Interviewer: The target is a tautomerase cis-CaaD-like domain-containing protein from Pleosporineae, possibly a single domain of it: MPHYMVYHSCDISQQQYQAFASALTKLHCDLFSAPSAFVNITFLPSPSSSSTSTSSPTVHTFVGAHSHPTNFIHAHLRPRGPSNAPKLHTLVTTTMALWSEHIGTDSGRLDDVKALHNVFIFEDLVAGAEQGFVVPRAGGEGEWARENMGEFERREREGDEGMGRLVGELKAKMGE

The starting design is a 64-residue minibinder: SEAEVRRLARVLAQRGRTAGVVKERLERNAGEGNFDEAEDDFKEYQTVLSFYESAARKYKEASQ

In silico complex, binder last:
């Protein structure tokens, strides 16, 4: 249900995409008790201005009124109220460490092309639908999963592998 | 490589600091009788520790 938008000007390989996306999905699910099938992560690269390219950059970033290509993350989460702020701090610091572990550096410096310049959390996901299901309020996942289990299982039987993984994950949590 | 080992060491230090912050909050809530909040803090602490342990395994492998 969250959407993490990973904007980057540095080169990132497919292997790094997979490693970072897997780790960030696990982090979110562990912190918020969320099903992994509804964690969205999108990587948005800037066009390269390498020596052989004739096209101008299509993304223009300014910091302190000066042009600086950066890498940054916007996370769109469901609102959980002011008491959630410490957990969001943990999300930020751990995400910063995931970047340095899997992708780039830990410097935070504007002049380091592999640094993660910023991570901003937005508690602005007030309504939505995902995979044809209306998104529940944060904390309503248990009831929502029970109410929709029949449809998840129907889609699994029809060959939806993602729903099959979701059903397995939800049943494992219920059998704890 | 030595550069990867140093980078992973910094990752571990950062995750250790995060775990420390969560642990202090856990202890404060438990000491104040905020037991529902302390239970949630403990789950958060376990999460940060699991990421620490994952990075520690990579650090050990890179150091060989």
């Amino acid at each position: 249900m969250p959407h993490y938008m990973v904007y980057h000007s540095c080169d990132i390989s497919q292997q790094q995409y997979q490693a970072f996306a897997s780790a960030l999905t696990k982090l979110h699910c562990d912190l918020f008790s969320a099903p992994s099938a509804f964690v969205n992560i999108t990587f948005l690269p800037s066009p390269s201005s390498s020596s052989t390219s004739t096209s101008s950059p299509t993304v223009h970033t300014f910091v302190g009124a000066h042009s600086h290509p950066t890498n940054f993350i916007h996370a769109h989460l469901r609102p959980r109220g002011p008491s959630n702020a410490p957990k969001l701090h943990t999300l930020v610091t751990t995400t910063m460490a995931l970047w340095s572990e899997h992708i780039g550096t830990d410097s935070g410096r504007l002049d380091d092309v592999k640094a993660l310049h910023n991570v901003f959390i937005f508690e602005d996901l007030v309504a939505g639908a995902e995979q044809g299901f209306v998104v529940p309020r944060a904390g309503g996942e248990g009831e929502w999963a029970r109410e929709n289990m029949g449809e998840f299982e129907r889609r699994e039987r029809e060959g939806d592998e993602g729903m099959g993984r979701l059903v397995g994950e939800l049943k494992a949590k219920m059998g704890e | 490589s030595e550069a990867e080992v140093r980078r992973l060491a910094r990752v571990l230090a950062q995750r250790g600091r995060t775990a420390g912050v969560v642990k202090e909050r856990l202890e404060r809530n438990a000491g104040e009788g905020n037991f529902d909040e302390a239970e949630d803090d403990f789950k958060e602490y376990q999460t940060v520790l699991s990421f620490y342990e994952s990075a520690a395994r990579k650090y050990k492998e890179a150091s060989q």

Where do they meet?

Designer: The binder's two helices lie across a mostly helical target surface, spanning Ala23 to Leu31 and Pro86 to His102, plus a loop carrying Asp106. All structures and outcomes here are computed predictions, untested by experiment.

Interviewer: Binder Phe51 rests against target Ala23, Lys26, Leu27 and Leu98. Does mutating phenylalanine 51 to leucine loosen the hold?

Designer: Yes, the predicted hold is greatly reduced. No reliable bound arrangement emerges, perhaps because leucine cannot cover this largely nonpolar patch as the ring does.

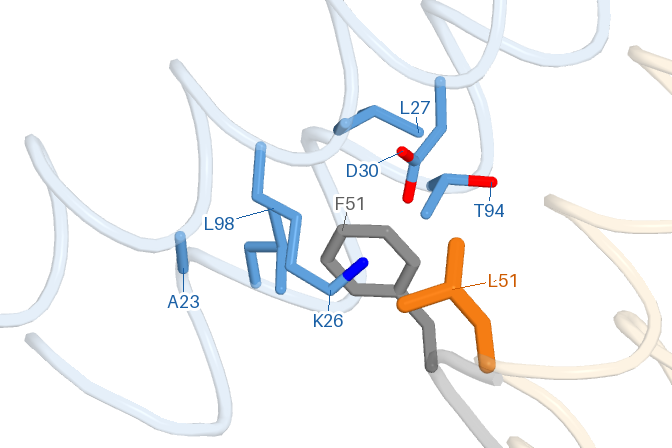
Phenylalanine 51 to leucine, with the old side chain gray, the new orange, and target residues including Leu27 and Leu98 blue. Throughout, dashed lines are the polar contacts of just the one model drawn; the text counts only contacts that most of the models share.

Interviewer: Binder Gln14 touches target Ala97 and hydrogen-bonds to its backbone. Does glutamine 14 to arginine improve binding, or is it a liability?

Designer: It improves predicted binding and joins the parent sequence, our running best. Arginine lies against target Met96 and Ala97 and replaces binder Arg10 in a salt bridge with target Asp106. Its length and positive charge probably let it do both.

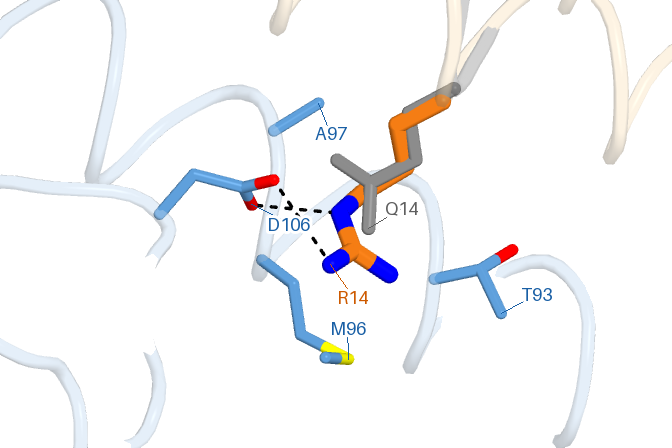
Glutamine 14 to arginine, near target Met96, Ala97 and Asp106.

Interviewer: Binder Val5 has no lasting target contact. Would valine 5 to isoleucine disrupt binding?

Designer: No, modelled binding looks undisturbed. Isoleucine doesn't engage the target either, and valine stays.

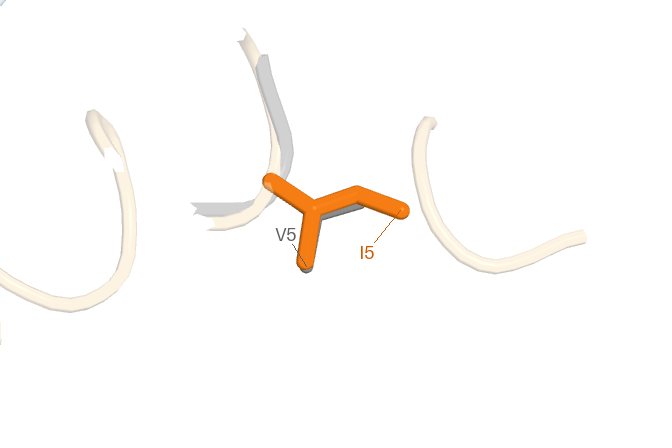
Valine 5 to isoleucine, with no target residue nearby.

Interviewer: Binder Glu44 touches target Lys87 and hydrogen-bonds to target Thr90. Does glutamate 44 to alanine weaken the hold?

Designer: Yes, the predicted hold falls sharply, leaving no dependable placement. Alanine lacks the reach and the hydrogen-bonding carboxylate, which likely explains it.

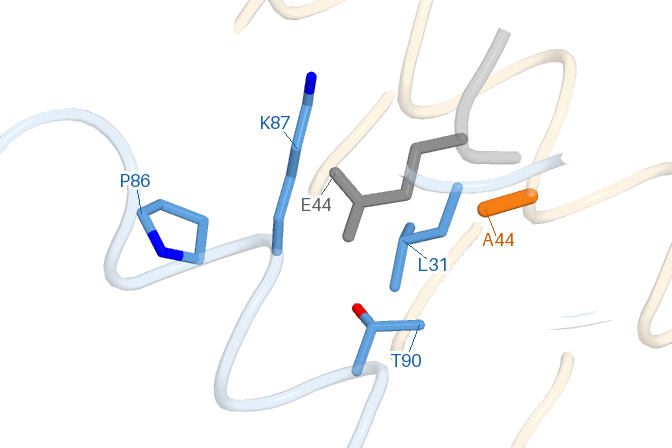
Glutamate 44 to alanine, near target Lys87 and Thr90.

Interviewer: Binder Gly31 makes no steady contact, and binder Ala55 grazes target Glu101. Do glycine 31 to alanine and alanine 55 to valine help or hurt?

Designer: Together they're a large predicted liability. Position 31 remains unengaged, while valine presses on target Glu101 and binder Arg7 stops resting against target Ser100. Extra bulk may shift the fit.

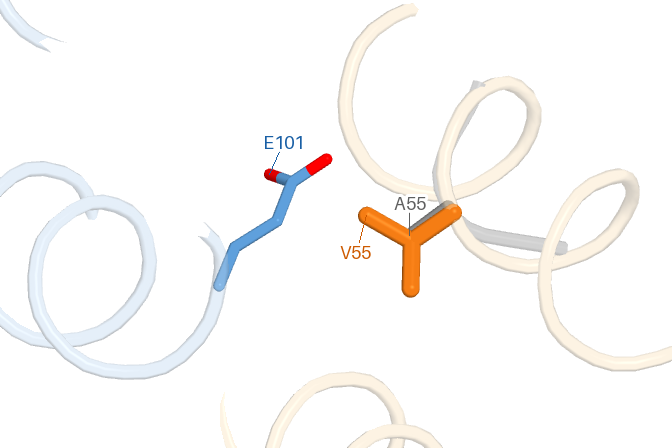
Alanine 55 to valine, beside target Glu101.

Interviewer: Binder Arg7 and Val11 both touch target Ser100 and Glu101, with the arginine hydrogen-bonding to their backbone. Would arginine 7 to threonine plus valine 11 to arginine disrupt binding?

Designer: Yes, modelled binding is severely disrupted, with no convincing complex. Threonine may fall short of the backbone, or arginine may crowd position 11.

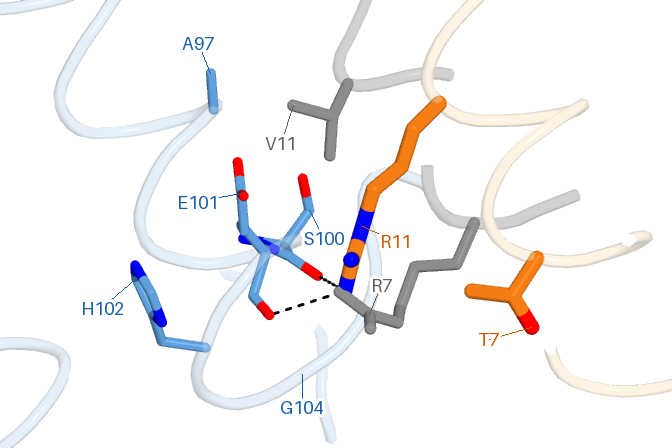
Arginine 7 to threonine and valine 11 to arginine, near target Ser100 and Glu101.

Interviewer: Binder Arg7 makes those backbone bonds, and binder Phe51 covers target Lys26, Leu27 and Leu98. Do arginine 7 to glutamine and phenylalanine 51 to tryptophan reduce the hold?

Designer: Yes, the computed hold is much weaker, and the placement uncertain. Glutamine could be too short or tryptophan too large; the pair doesn't distinguish these.

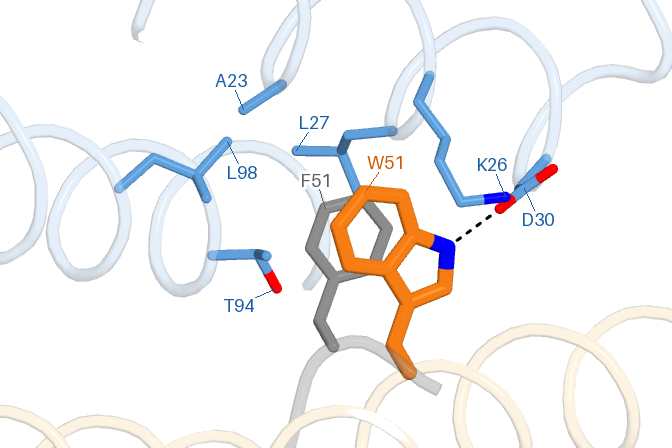
Phenylalanine 51 to tryptophan, near target Lys26, Leu27 and Leu98.

Interviewer: Binder Asp40 forms a salt bridge with target Lys87, and binder Ser50 brushes target Lys26. Are aspartate 40 to glutamate and serine 50 to threonine an improvement or a liability?

Designer: A major predicted liability, with no trustworthy bound structure. Both mutations preserve chemistry but add size, so spacing may matter at one or both.

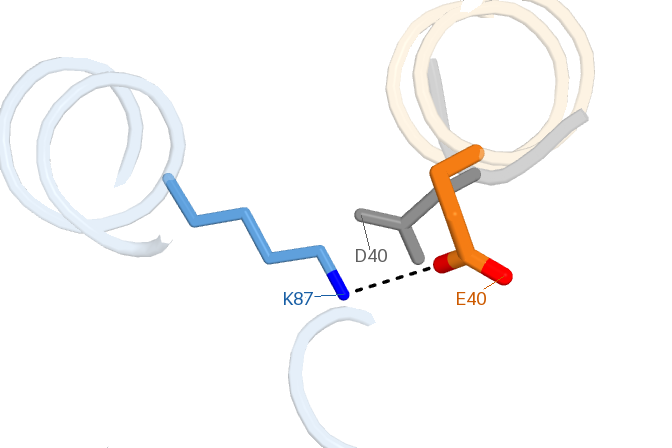
Aspartate 40 to glutamate, beside target Lys87.

Interviewer: Binder Val11 meets target Ser100 and Glu101, while binder Arg14 meets target Met96, Ala97 and Asp106. Would valine 11 to tyrosine plus arginine 14 to tyrosine disrupt binding?

Designer: Yes, predicted binding suffers badly, and the binder finds no clear position. Tyrosine cannot form the salt bridge, and the neighbouring rings may not fit.

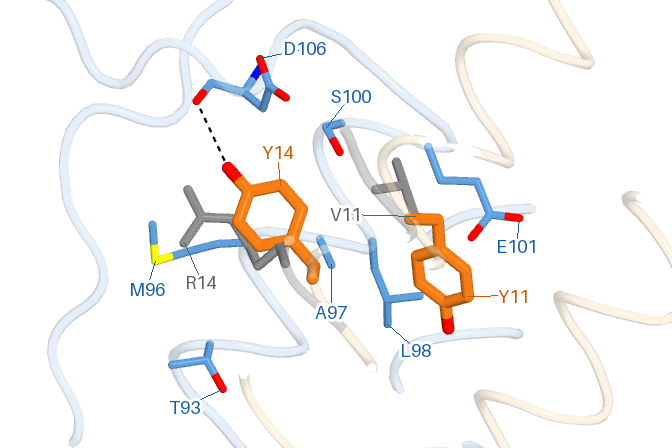
Valine 11 to tyrosine and arginine 14 to tyrosine, near target Ala97, Glu101 and Asp106.

Interviewer: Take binder Arg7, bonded to the target's backbone, and binder Glu44, bonded to target Thr90. Do arginine 7 to lysine and glutamate 44 to alanine loosen the hold?

Designer: Yes, the modelled hold drops steeply, without a credible complex. The alanine did that alone, so we learn little about lysine.

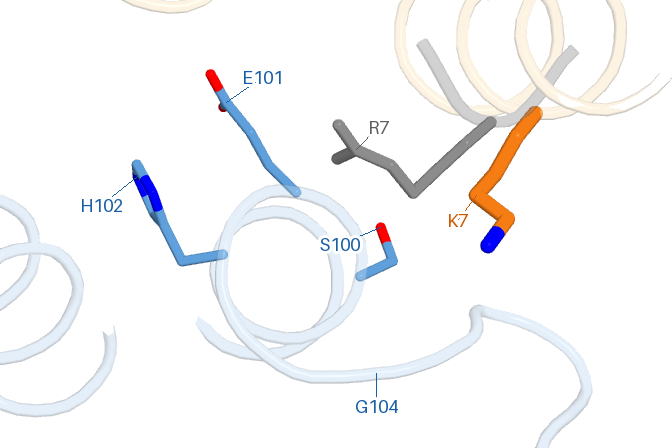
Arginine 7 to lysine, near target Ser100 and Glu101.

Interviewer: Binder Ala55 just reaches target Glu101. Does alanine 55 to valine help or hurt by itself?

Designer: It hurts predicted binding greatly. Again valine meets target Glu101 while binder Arg7 loses its packing against target Ser100. This mutation suffices to explain the earlier pair's loss, probably through crowding.

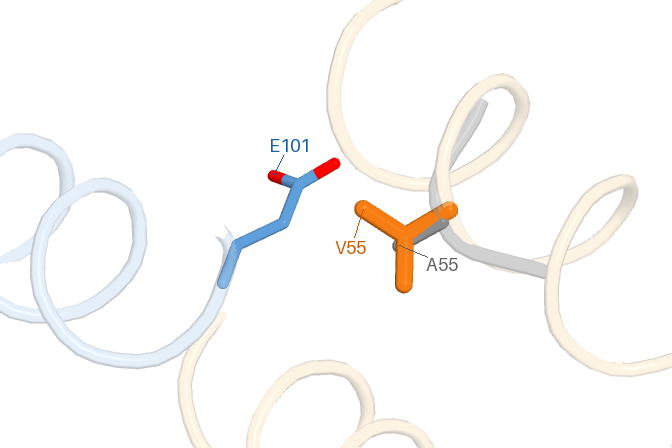
Alanine 55 to valine, next to target Glu101.

Interviewer: Binder Arg25 leans on target Pro86, and binder Lys58 pairs with target Glu101. Would arginine 25 to tyrosine plus lysine 58 to serine disrupt binding?

Designer: Yes, computed binding is heavily disrupted, and the arrangement is unreliable. Serine cannot keep the salt bridge, though tyrosine may also contribute.

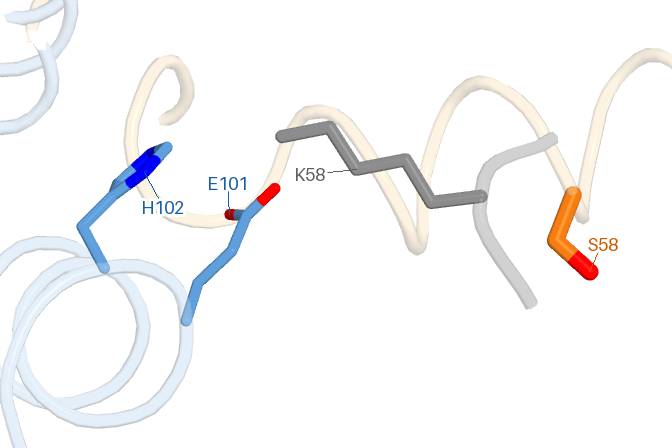
Lysine 58 to serine, overlaid on the parent's pose near target Glu101 and His102.

Interviewer: Binder Glu61 has no regular target partner. Does glutamate 61 to alanine reduce the hold?

Designer: No, the predicted hold is essentially unaffected. Alanine finds no partner either, and the parent sequence stands.

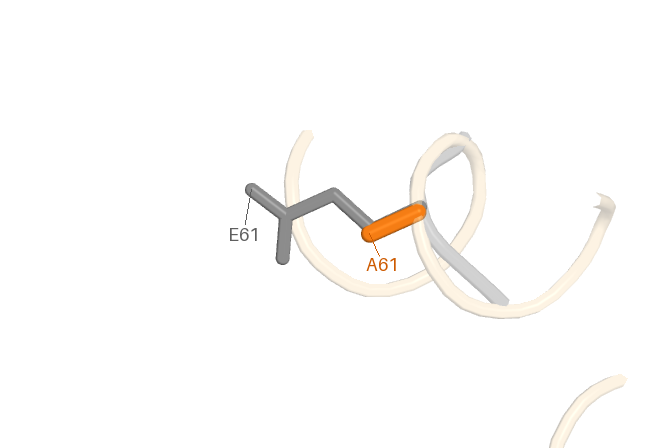
Glutamate 61 to alanine, with no target residue nearby.

Interviewer: Binder Arg14 bridges to target Asp106, and binder Val22 skims target Thr90. Do arginine 14 to lysine and valine 22 to isoleucine improve binding or impair it?

Designer: They strongly impair modelled binding. Isoleucine settles against target Thr90, but lysine scarcely reaches target Asp106, which pairs with binder Arg10 again. Binder Arg15 and Thr18 also lose packing. Lysine may poorly replace arginine's broad, flat tip, though neither mutation is isolated.

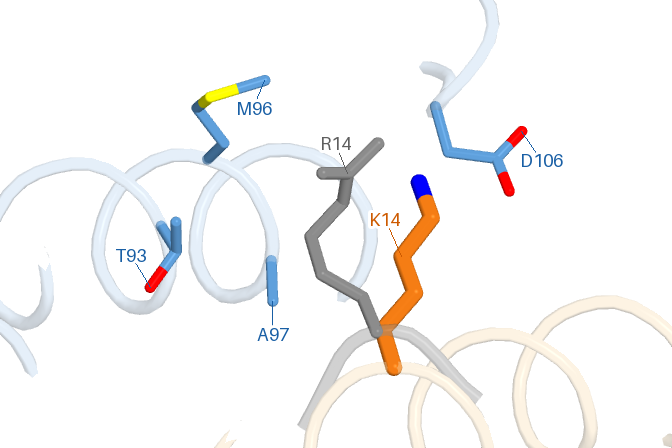
Arginine 14 to lysine, near target Met96, Ala97 and Asp106.

Interviewer: Binder Arg15 lies against target Ala97 and forms a salt bridge with target Glu101. Would arginine 15 to alanine disrupt binding?

Designer: Yes, predicted binding is far weaker. Alanine keeps neither contact, so the lost bulk or the lost charge could be responsible.

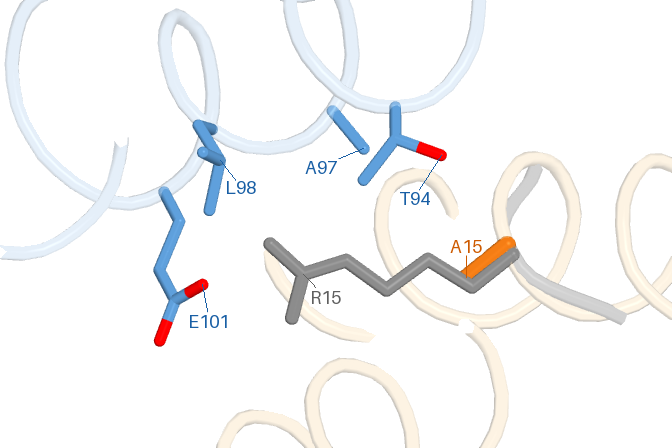
Arginine 15 to alanine, near target Ala97 and Glu101.

Interviewer: Consider that same arginine with binder Tyr45, which has no steady target contact. Do arginine 15 to leucine and tyrosine 45 to phenylalanine weaken the hold?

Designer: No, the predicted hold becomes much firmer, and both enter the parent sequence. Leucine touches target Ala97 without a salt bridge, while the new phenylalanine stays unengaged. Binder Arg14 and Phe51 gain packing against target Asp106 and Thr94 respectively, although binder Asp40 loses its bridge. Given alanine's result, position 15 probably needs nonpolar bulk more than charge, but position 45 may share the credit.

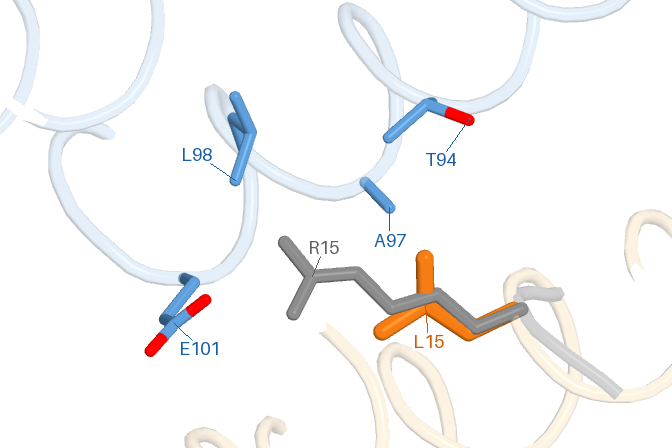
Arginine 15 to leucine, near target Ala97, Leu98 and Glu101.

Interviewer: Neither binder Val21 nor Glu61 steadily touches the target. Are valine 21 to serine and glutamate 61 to alanine a help or a liability?

Designer: Neither; they're predicted to be about neutral and aren't kept. Both stay off the target, and the packing just gained by binder Arg14 and Phe51 disappears at little apparent cost.

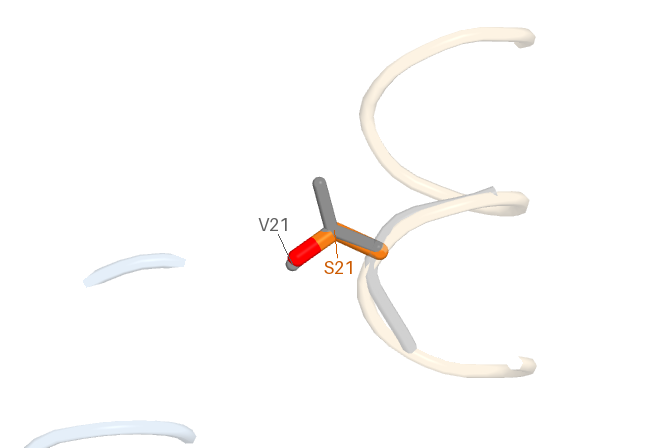
Valine 21 to serine, with no target residue nearby.

Interviewer: Binder Leu26 lacks a stable target contact, while binder Thr47 sits against target Asp30 and Leu31. Would leucine 26 to alanine plus threonine 47 to valine disrupt binding?

Designer: No, they enhance predicted binding, and both are kept. Valine retains those neighbours, alanine has none on the target, and binder Phe51 loses target Thr94. Swapping a hydroxyl for a methyl may suit target Leu31, but the contacts don't settle which mutation helps.

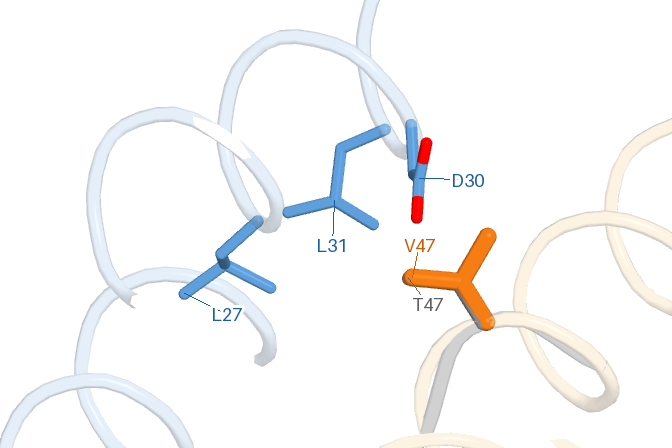
Threonine 47 to valine, near target Leu27, Asp30 and Leu31.

Interviewer: Which design is best overall?

Designer: That variant, which has a confidently modelled interface and is predicted to bind far better than the start: SEAEVRRLARVLARLGRTAGVVKERAERNAGEGNFDEAEDDFKEFQVVLSFYESAARKYKEASQ

It carries glutamine 14 to arginine, arginine 15 to leucine, leucine 26 to alanine, tyrosine 45 to phenylalanine and threonine 47 to valine.

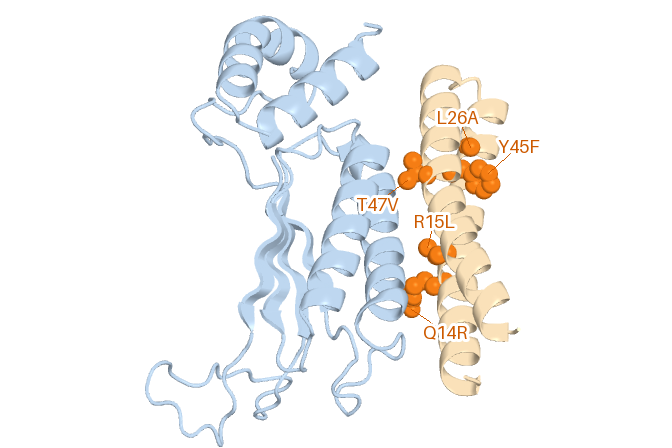
The final complex, with the target pale blue, the binder pale orange and the mutated side chains as orange spheres.

Interviewer: What does this target want from a binder?

Designer: The predictions favor nonpolar packing bordered by well-placed polar groups. On the binder's first helix, that means arginine at 14 for target Asp106 and, probably, leucine-like bulk at 15 for target Ala97. On the second, they favor glutamate at 44 for target Lys87 and Thr90, phenylalanine at 51 for target Leu27 and Leu98, and possibly valine at 47 for target Leu31.

They also favor keeping binder Arg7, Val11 and Lys58 around target Glu101, and binder Arg25 by target Pro86, though that evidence comes from paired mutations. They disfavor alanine at binder positions 15 or 44, leucine at 51, and valine at 55, where a small side chain seems to fit better.